The target was a PIN domain-containing protein from Campylobacterales, possibly represented by just one domain: MKTIYLLDTNIISYLADPNSPYRDKIKKKLLSLSEDDIVSVSIITLYELSYGLNTFDGASENKYIFEDGLMFIREYLDIYSLDIAEVDIFGILKSEYKESTGIAKTAIKKKDLDFLILATAINHNAVLVSNDTIFSKIAQTSPNLKYENWTK

The starting design was a minibinder of 91 residues: SRKRVSIRVRRDRDDRGRDIIVVEVRVREGDRVRYFDVIFDARTGRLLEVESRTGDDRAAERIRERLRGVRVFRALIAYIHLELVDVFAEE

Predicted complex (target, then binder):
Amino acid sequence: MKTIYLLDTNIISYLADPNSPYRDKIKKKLLSLSEDDIVSVSIITLYELSYGLNTFDGASENKYIFEDGLMFIREYLDIYSLDIAEVDIFGILKSEYKESTGIAKTAIKKKDLDFLILATAINHNAVLVSNDTIFSKIAQTSPNLKYENWTK
Amino acid sequence: SRKRVSIRVRRDRDDRGRDIIVVEVRVREGDRVRYFDVIFDARTGRLLEVESRTGDDRAAERIRERLRGVRVFRALIAYIHLELVDVFAEE
Repeated sequence: MKTIYLLDTNIISYLADPNSPYRDKIKKKLLSLSEDDIVSVSIITLYELSYGLNTFDGASENKYIFEDGLMFIREYLDIYSLDIAEVDIFGILKSEYKESTGIAKTAIKKKDLDFLILATAINHNAVLVSNDTIFSKIAQTSPNLKYENWTK
Repeated sequence: SRKRVSIRVRRDRDDRGRDIIVVEVRVREGDRVRYFDVIFDARTGRLLEVESRTGDDRAAERIRERLRGVRVFRALIAYIHLELVDVFAEE
């Protein structure tokens, strides 16, 4: 049976940083995958890493994390672009989250990238891999979201 | 200086006619460049040998020990790369 894992930006950053306290846990999970499994990211993660890379001056030690994250994705992971099929998924899940939480308009706007990634995961029937609590909350009320936290 | 590890994966055939997968490893540290071949059996995915192309047999043995029991297939290529990064970060 083939499982698609979609890693969020934080997970990629932990893997790119040799000093991350989560690196070994995430590596162990990768080792446990079967040969038919797919490891992927949303194109949104590439956008986030590209912006992060370009906010450092040329001497910053942390710049390599973004460089290595982008290289790692390009060389080893599948990349999913946004798809027209995800438009309604995005709108419904964002609206349901606002209704159930009462979050302010300005605060939920800051979560748009998370909802784009979430919609991509659902569209591909992928397991969303993240340590962000927004996804564990949504998974409690949305049976279509498969979610794992590889930092535990 | 910081070590940069990159890999390239290719299929090949050894001198016995056996299908193999070669993970070509390049490690750059400033002007120093080190090259290794990590060689797997293509049928079983099992590690066959690690060779240094730049005479660094100690590093080749550390790679071999780190990858003991690891089989090569697509989902594990990322894992193999991360292990190689860690081998050279620990120097």

The site joined a nonpolar, largely helical surface of the target (Leu15, Leu30, Leu31, Met71, Phe72, Tyr76) to its basic pair Arg23 and Lys27 and a loop containing Leu33, Ser34 and Glu35. The binder met it mainly through its second helix. All structures and outcomes described here were computed, and none was measured.

## Mutant 1: V5L

The predicted consequence of V5L was greatly weakened binding. In the binder's first strand, valine and leucine alike only grazed target Met71, and binder His81 even gained a hydrogen bond to target Tyr76. The contacts did not explain the loss, although β-branched valine generally suits a strand better. The starting design remained the current lead.

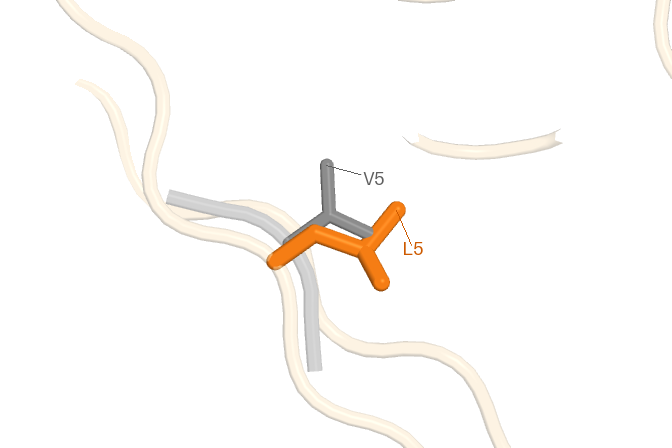
V5L, with no target residue near enough to draw; in the close-ups, old side chains are gray, new ones orange and target residues blue. In every panel, a dashed line is a polar contact in that particular model; the discussion ignores those that don't recur across predictions.

## Mutant 2: G45K

The binder bearing G45K was predicted to engage the target more tightly than the current lead did. The loop glycine had no lasting contact, whereas lysine just reached target Glu35, suggesting a favorable attraction of charges. Binder His81 also gained its hydrogen bond to target Tyr76, though that bond had not rescued V5L. G45K was carried forward.

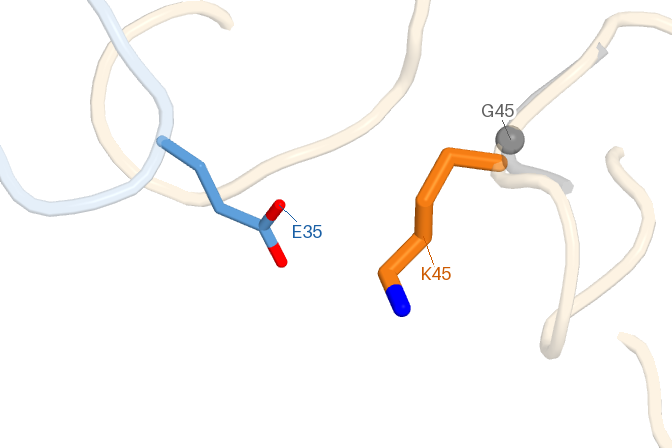
G45K beside target Glu35.

## Mutant 3: D86Q

In the D86Q mutant, modelled recognition of the target was poorer than in the current lead. Asp86, in the binder's second helix, had formed salt bridges with target Arg23 and Lys27. Neutral glutamine offered only a hydrogen bond to Arg23, and contacts elsewhere along the helix lapsed. The bridges apparently outweighed any repulsion from nearby target Asp24.

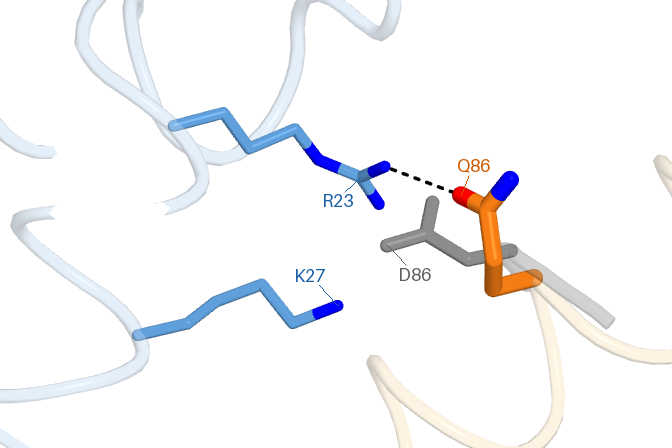
D86Q with target Arg23 and Lys27.

## Mutant 4: L76F

The computed interaction between the target and the L76F mutant suffered. Leu76, in the binder's second helix, had rested against target Leu31. Phenylalanine reached target Leu33 as well, but binder Ala75 exchanged that residue for target Glu35, while binder Phe73 and Ala78 lost target Ser34 and Tyr76, respectively. The larger ring may have unseated its neighbors.

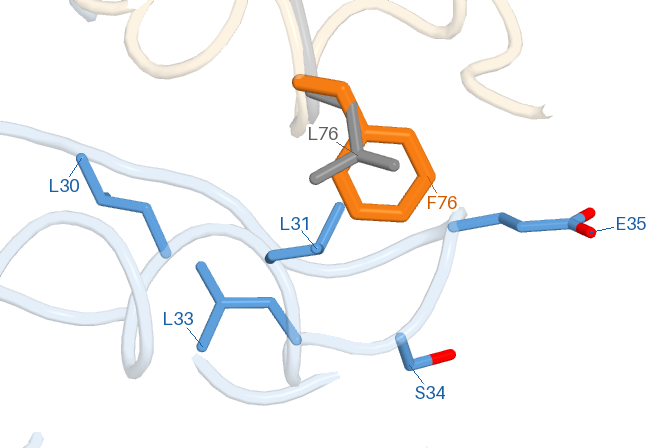
L76F with target Leu30, Leu31, Leu33, Ser34 and Glu35.

## Mutant 5: V85A

The V85A mutant's predicted affinity seemed about the same as that of the current lead. Either side chain at this second-helix position merely brushed target Arg23, so trimming it presumably removed little of value. Valine was retained.

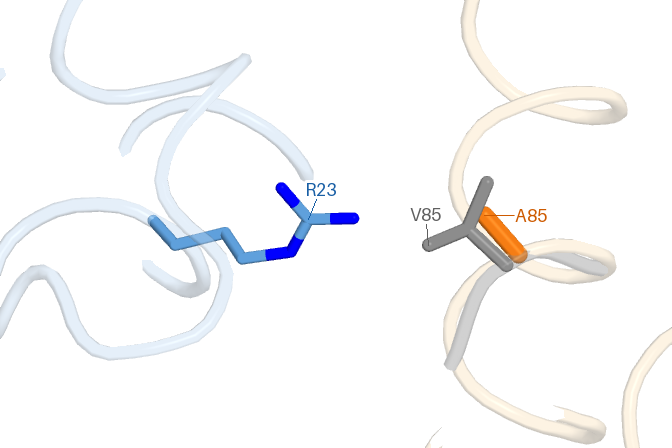
V85A beside target Arg23.

## Mutant 6: R4L

The expected consequence of R4L was essentially preserved binding. In the current lead, Arg4 of the first strand formed a salt bridge with target Glu67, whereas leucine found no consistent partner. The bridge appeared dispensable, as ion pairs exposed to water often are. The substitution was not adopted.

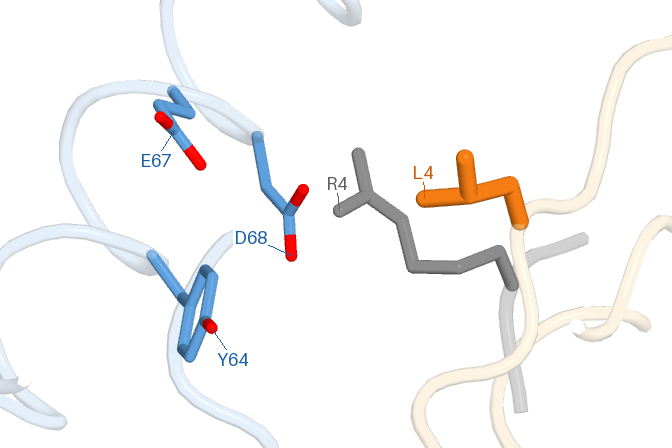
R4L with target Tyr64, Glu67 and Asp68.

## Mutant 7: F73L

The binder bearing F73L was predicted to hold the target far less tightly than the current lead did. Phe73, in the loop before the binder's second helix, had lain across target Leu33, Ser34 and Glu35. Leucine scarcely reached Glu35, which suggested that covering this loop required the broad aromatic face.

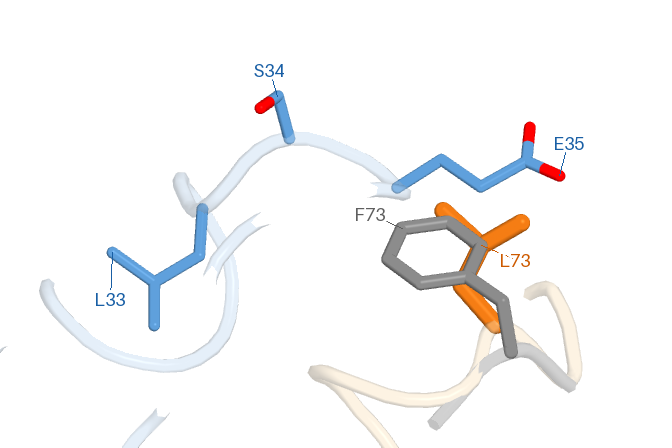
F73L with target Leu33, Ser34 and Glu35.

## Mutant 8: F73K

In the F73K mutant, computed recognition was far poorer than in the current lead. No reliable bound arrangement emerged, so the lysine's contacts could not be assigned. A flexible, charged chain apparently could not replace the ring's packing, even with target Glu35 nearby.

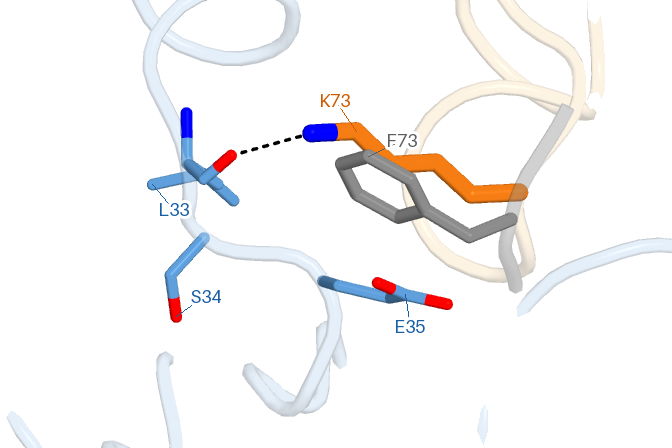
F73K with target Leu33, Ser34 and Glu35.

## Mutant 9: V85I

With V85I, the modelled interaction suffered. Isoleucine, like valine, only skimmed target Arg23, and binder His81 gained packing against target Met71, leaving the decline unexplained by contacts. Taken with V85A, the result suggested that this position tolerated shrinking better than growth.

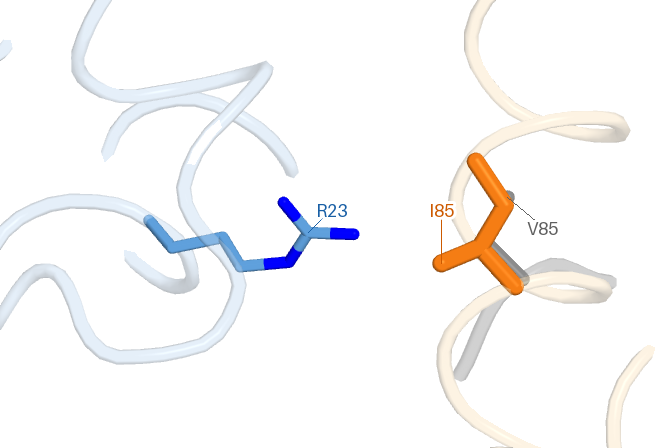
V85I beside target Arg23.

## Mutant 10: L76K

The L76K mutant's predicted affinity was lower than that of the current lead. Lysine kept leucine's contact with target Leu31 and hydrogen-bonded to its backbone. Target Tyr76 gained a backbone hydrogen bond with binder Ile7, but lost its packing with binder Ala78 and its hydrogen bond with binder His81. Both replacements of Leu76 thus seemed to disturb the seating of the helix.

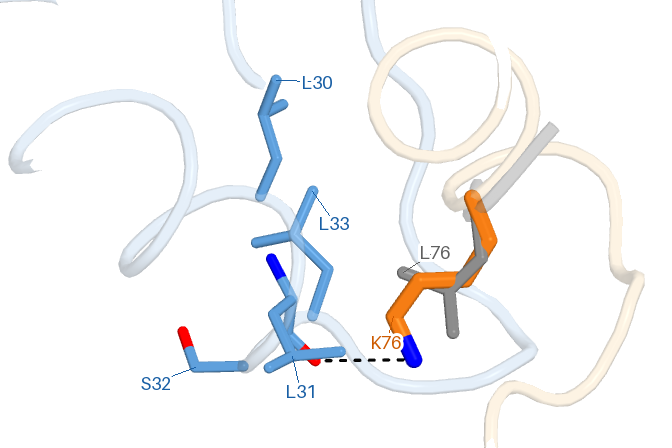
L76K with target Leu30, Leu31, Ser32 and Leu33.

## Mutant 11: D86N

The computed consequence of D86N was greatly weakened binding. The complex could not be modelled with confidence, so no new contacts could be described. Asparagine approximates aspartate's shape without its charge; together with D86Q, this implied that target Arg23 and Lys27 favored an anionic partner.

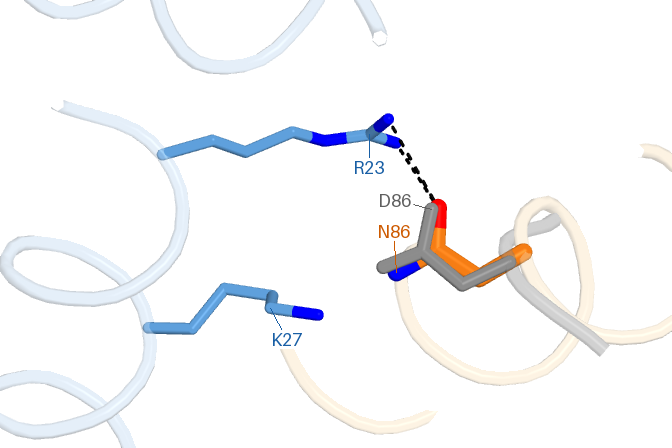
D86N with target Arg23 and Lys27.

## Mutant 12: H81Y

The binder bearing H81Y was expected to engage the target more tightly than the current lead did. His81, in the binder's second helix, had packed against target Phe72 and Tyr76, hydrogen-bonding to the latter. Tyrosine gave up that bond but extended the packing to target Met71. Meanwhile, target Tyr76 gained a backbone hydrogen bond with binder Ile7 and lost touch with binder Ala78. A more hydrophobic side chain plausibly suited this patch. H81Y joined G45K in the current lead.

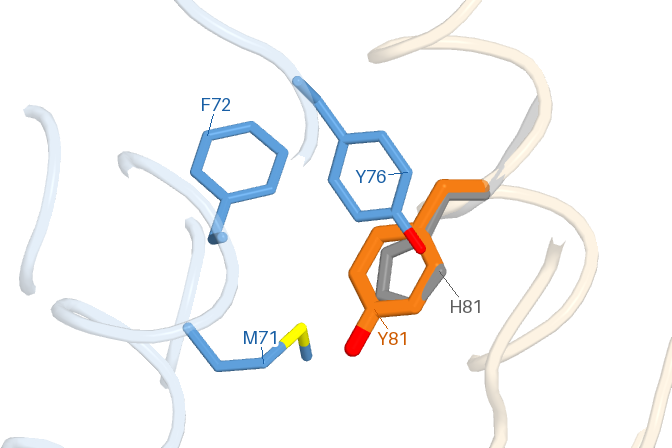
H81Y with target Met71, Phe72 and Tyr76.

## Mutant 13: Y79H

In the Y79H mutant, predicted recognition was much poorer than in the current lead. Tyr79, in the binder's second helix, had covered target Lys27, Leu30 and Leu31. Histidine hydrogen-bonded to the Lys27 backbone but no longer reached Leu30, and binder Leu82 lost a backbone hydrogen bond with target Arg23. The new bond probably could not repay the lost nonpolar coverage.

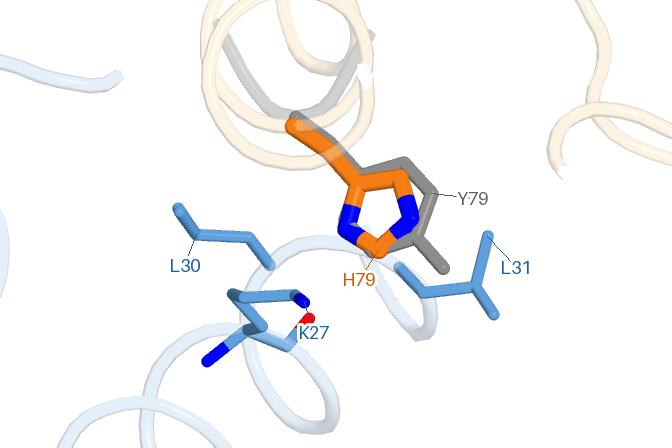
Y79H with target Lys27, Leu30 and Leu31.

## Mutant 14: E83G

The modelled interaction between the target and the E83G mutant suffered severely. Binder Glu83 had both leaned on target Lys27 and paired with its charge, while the mutant yielded no trustworthy placement. Glycine removed that side chain and may also have loosened the second helix; the two effects could not be separated.

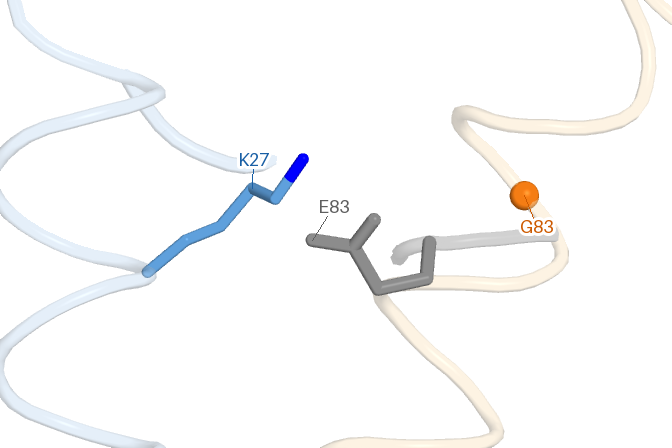
E83G laid onto the earlier design's pose, beside target Lys27.

## Mutant 15: A78P

The A78P mutant's computed affinity was higher than that of the current lead. Binder Ala78 had touched only target Phe72, whereas proline also met target Tyr76 and Leu77. Binder Lys45 additionally formed a salt bridge with target Glu35. Proline usually disrupts helices, but here, early in the second helix, its compact ring seemed to fill a nonpolar space well enough to offset any strain. A78P was carried forward.

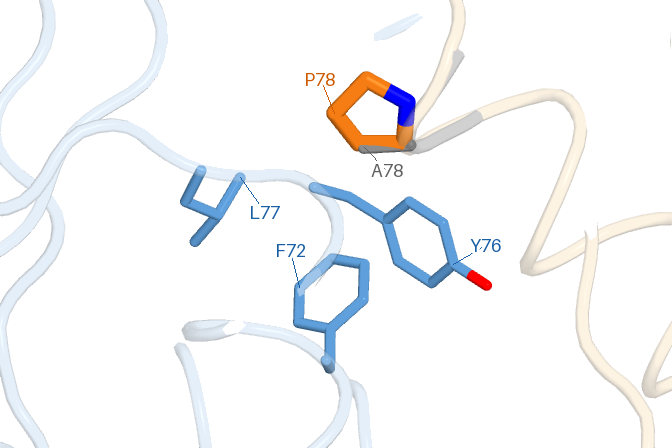
A78P with target Phe72, Tyr76 and Leu77.

## Mutant 16: Y81V

The predicted consequence of Y81V was roughly preserved binding. Valine kept contact with target Phe72 and Tyr76 but not Met71, and binder Pro78 lost target Tyr76. With proline present, at least, hydrophobic character at position 81 appeared sufficient without an aromatic ring. Tyrosine was retained.

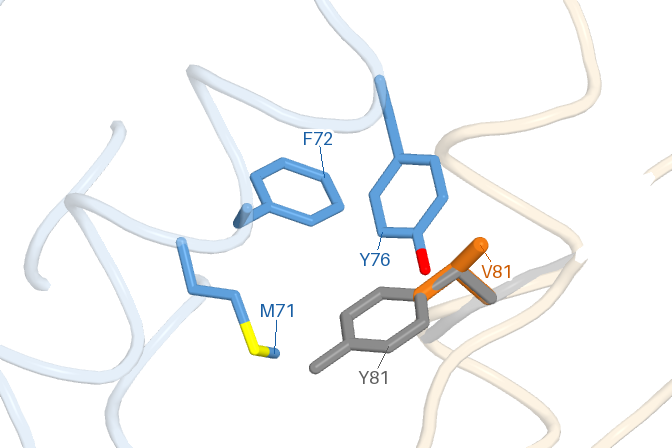
Y81V with target Met71, Phe72 and Tyr76.

## The resulting design

The best design, G45K+A78P+H81Y, had a confidently modelled interface and was predicted to bind far better than the starting design: SRKRVSIRVRRDRDDRGRDIIVVEVRVREGDRVRYFDVIFDARTKRLLEVESRTGDDRAAERIRERLRGVRVFRALIPYIYLELVDVFAEE

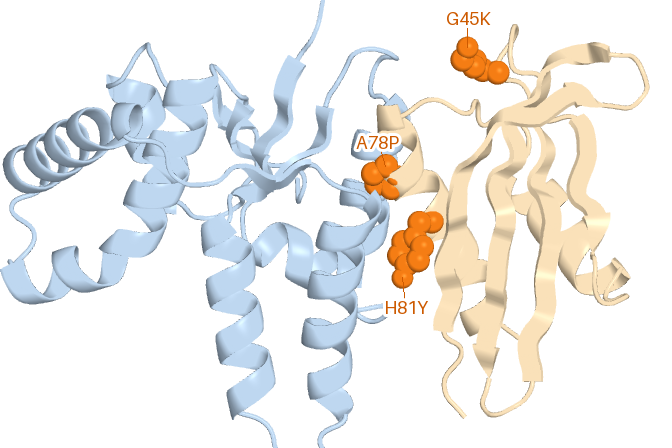
The whole final complex, with the target pale blue, the binder pale orange and the side chains of G45K+A78P+H81Y as orange spheres.

The predictions favored an interface carried by the binder's second helix and the loop before it. Its nonpolar positions called for particular shapes: aromatic Phe73 across the target's Leu33 to Glu35 loop, Leu76 against target Leu31, Tyr79 over target Lys27, Leu30 and Leu31, and compact Pro78 with tyrosine or valine at 81 against target Phe72 and Tyr76. They also favored complementary charges, with binder Glu83 and Asp86 facing the target's basic pair and binder Lys45 facing target Glu35.

Binder positions 4 and 85 tolerated leucine and alanine, respectively, without predicted gain. The changes to avoid in the binder, by these predictions, were removing the charge of Glu83 or Asp86, giving up the broad rings of Phe73 or Tyr79, and enlarging Val5, Leu76 or Val85.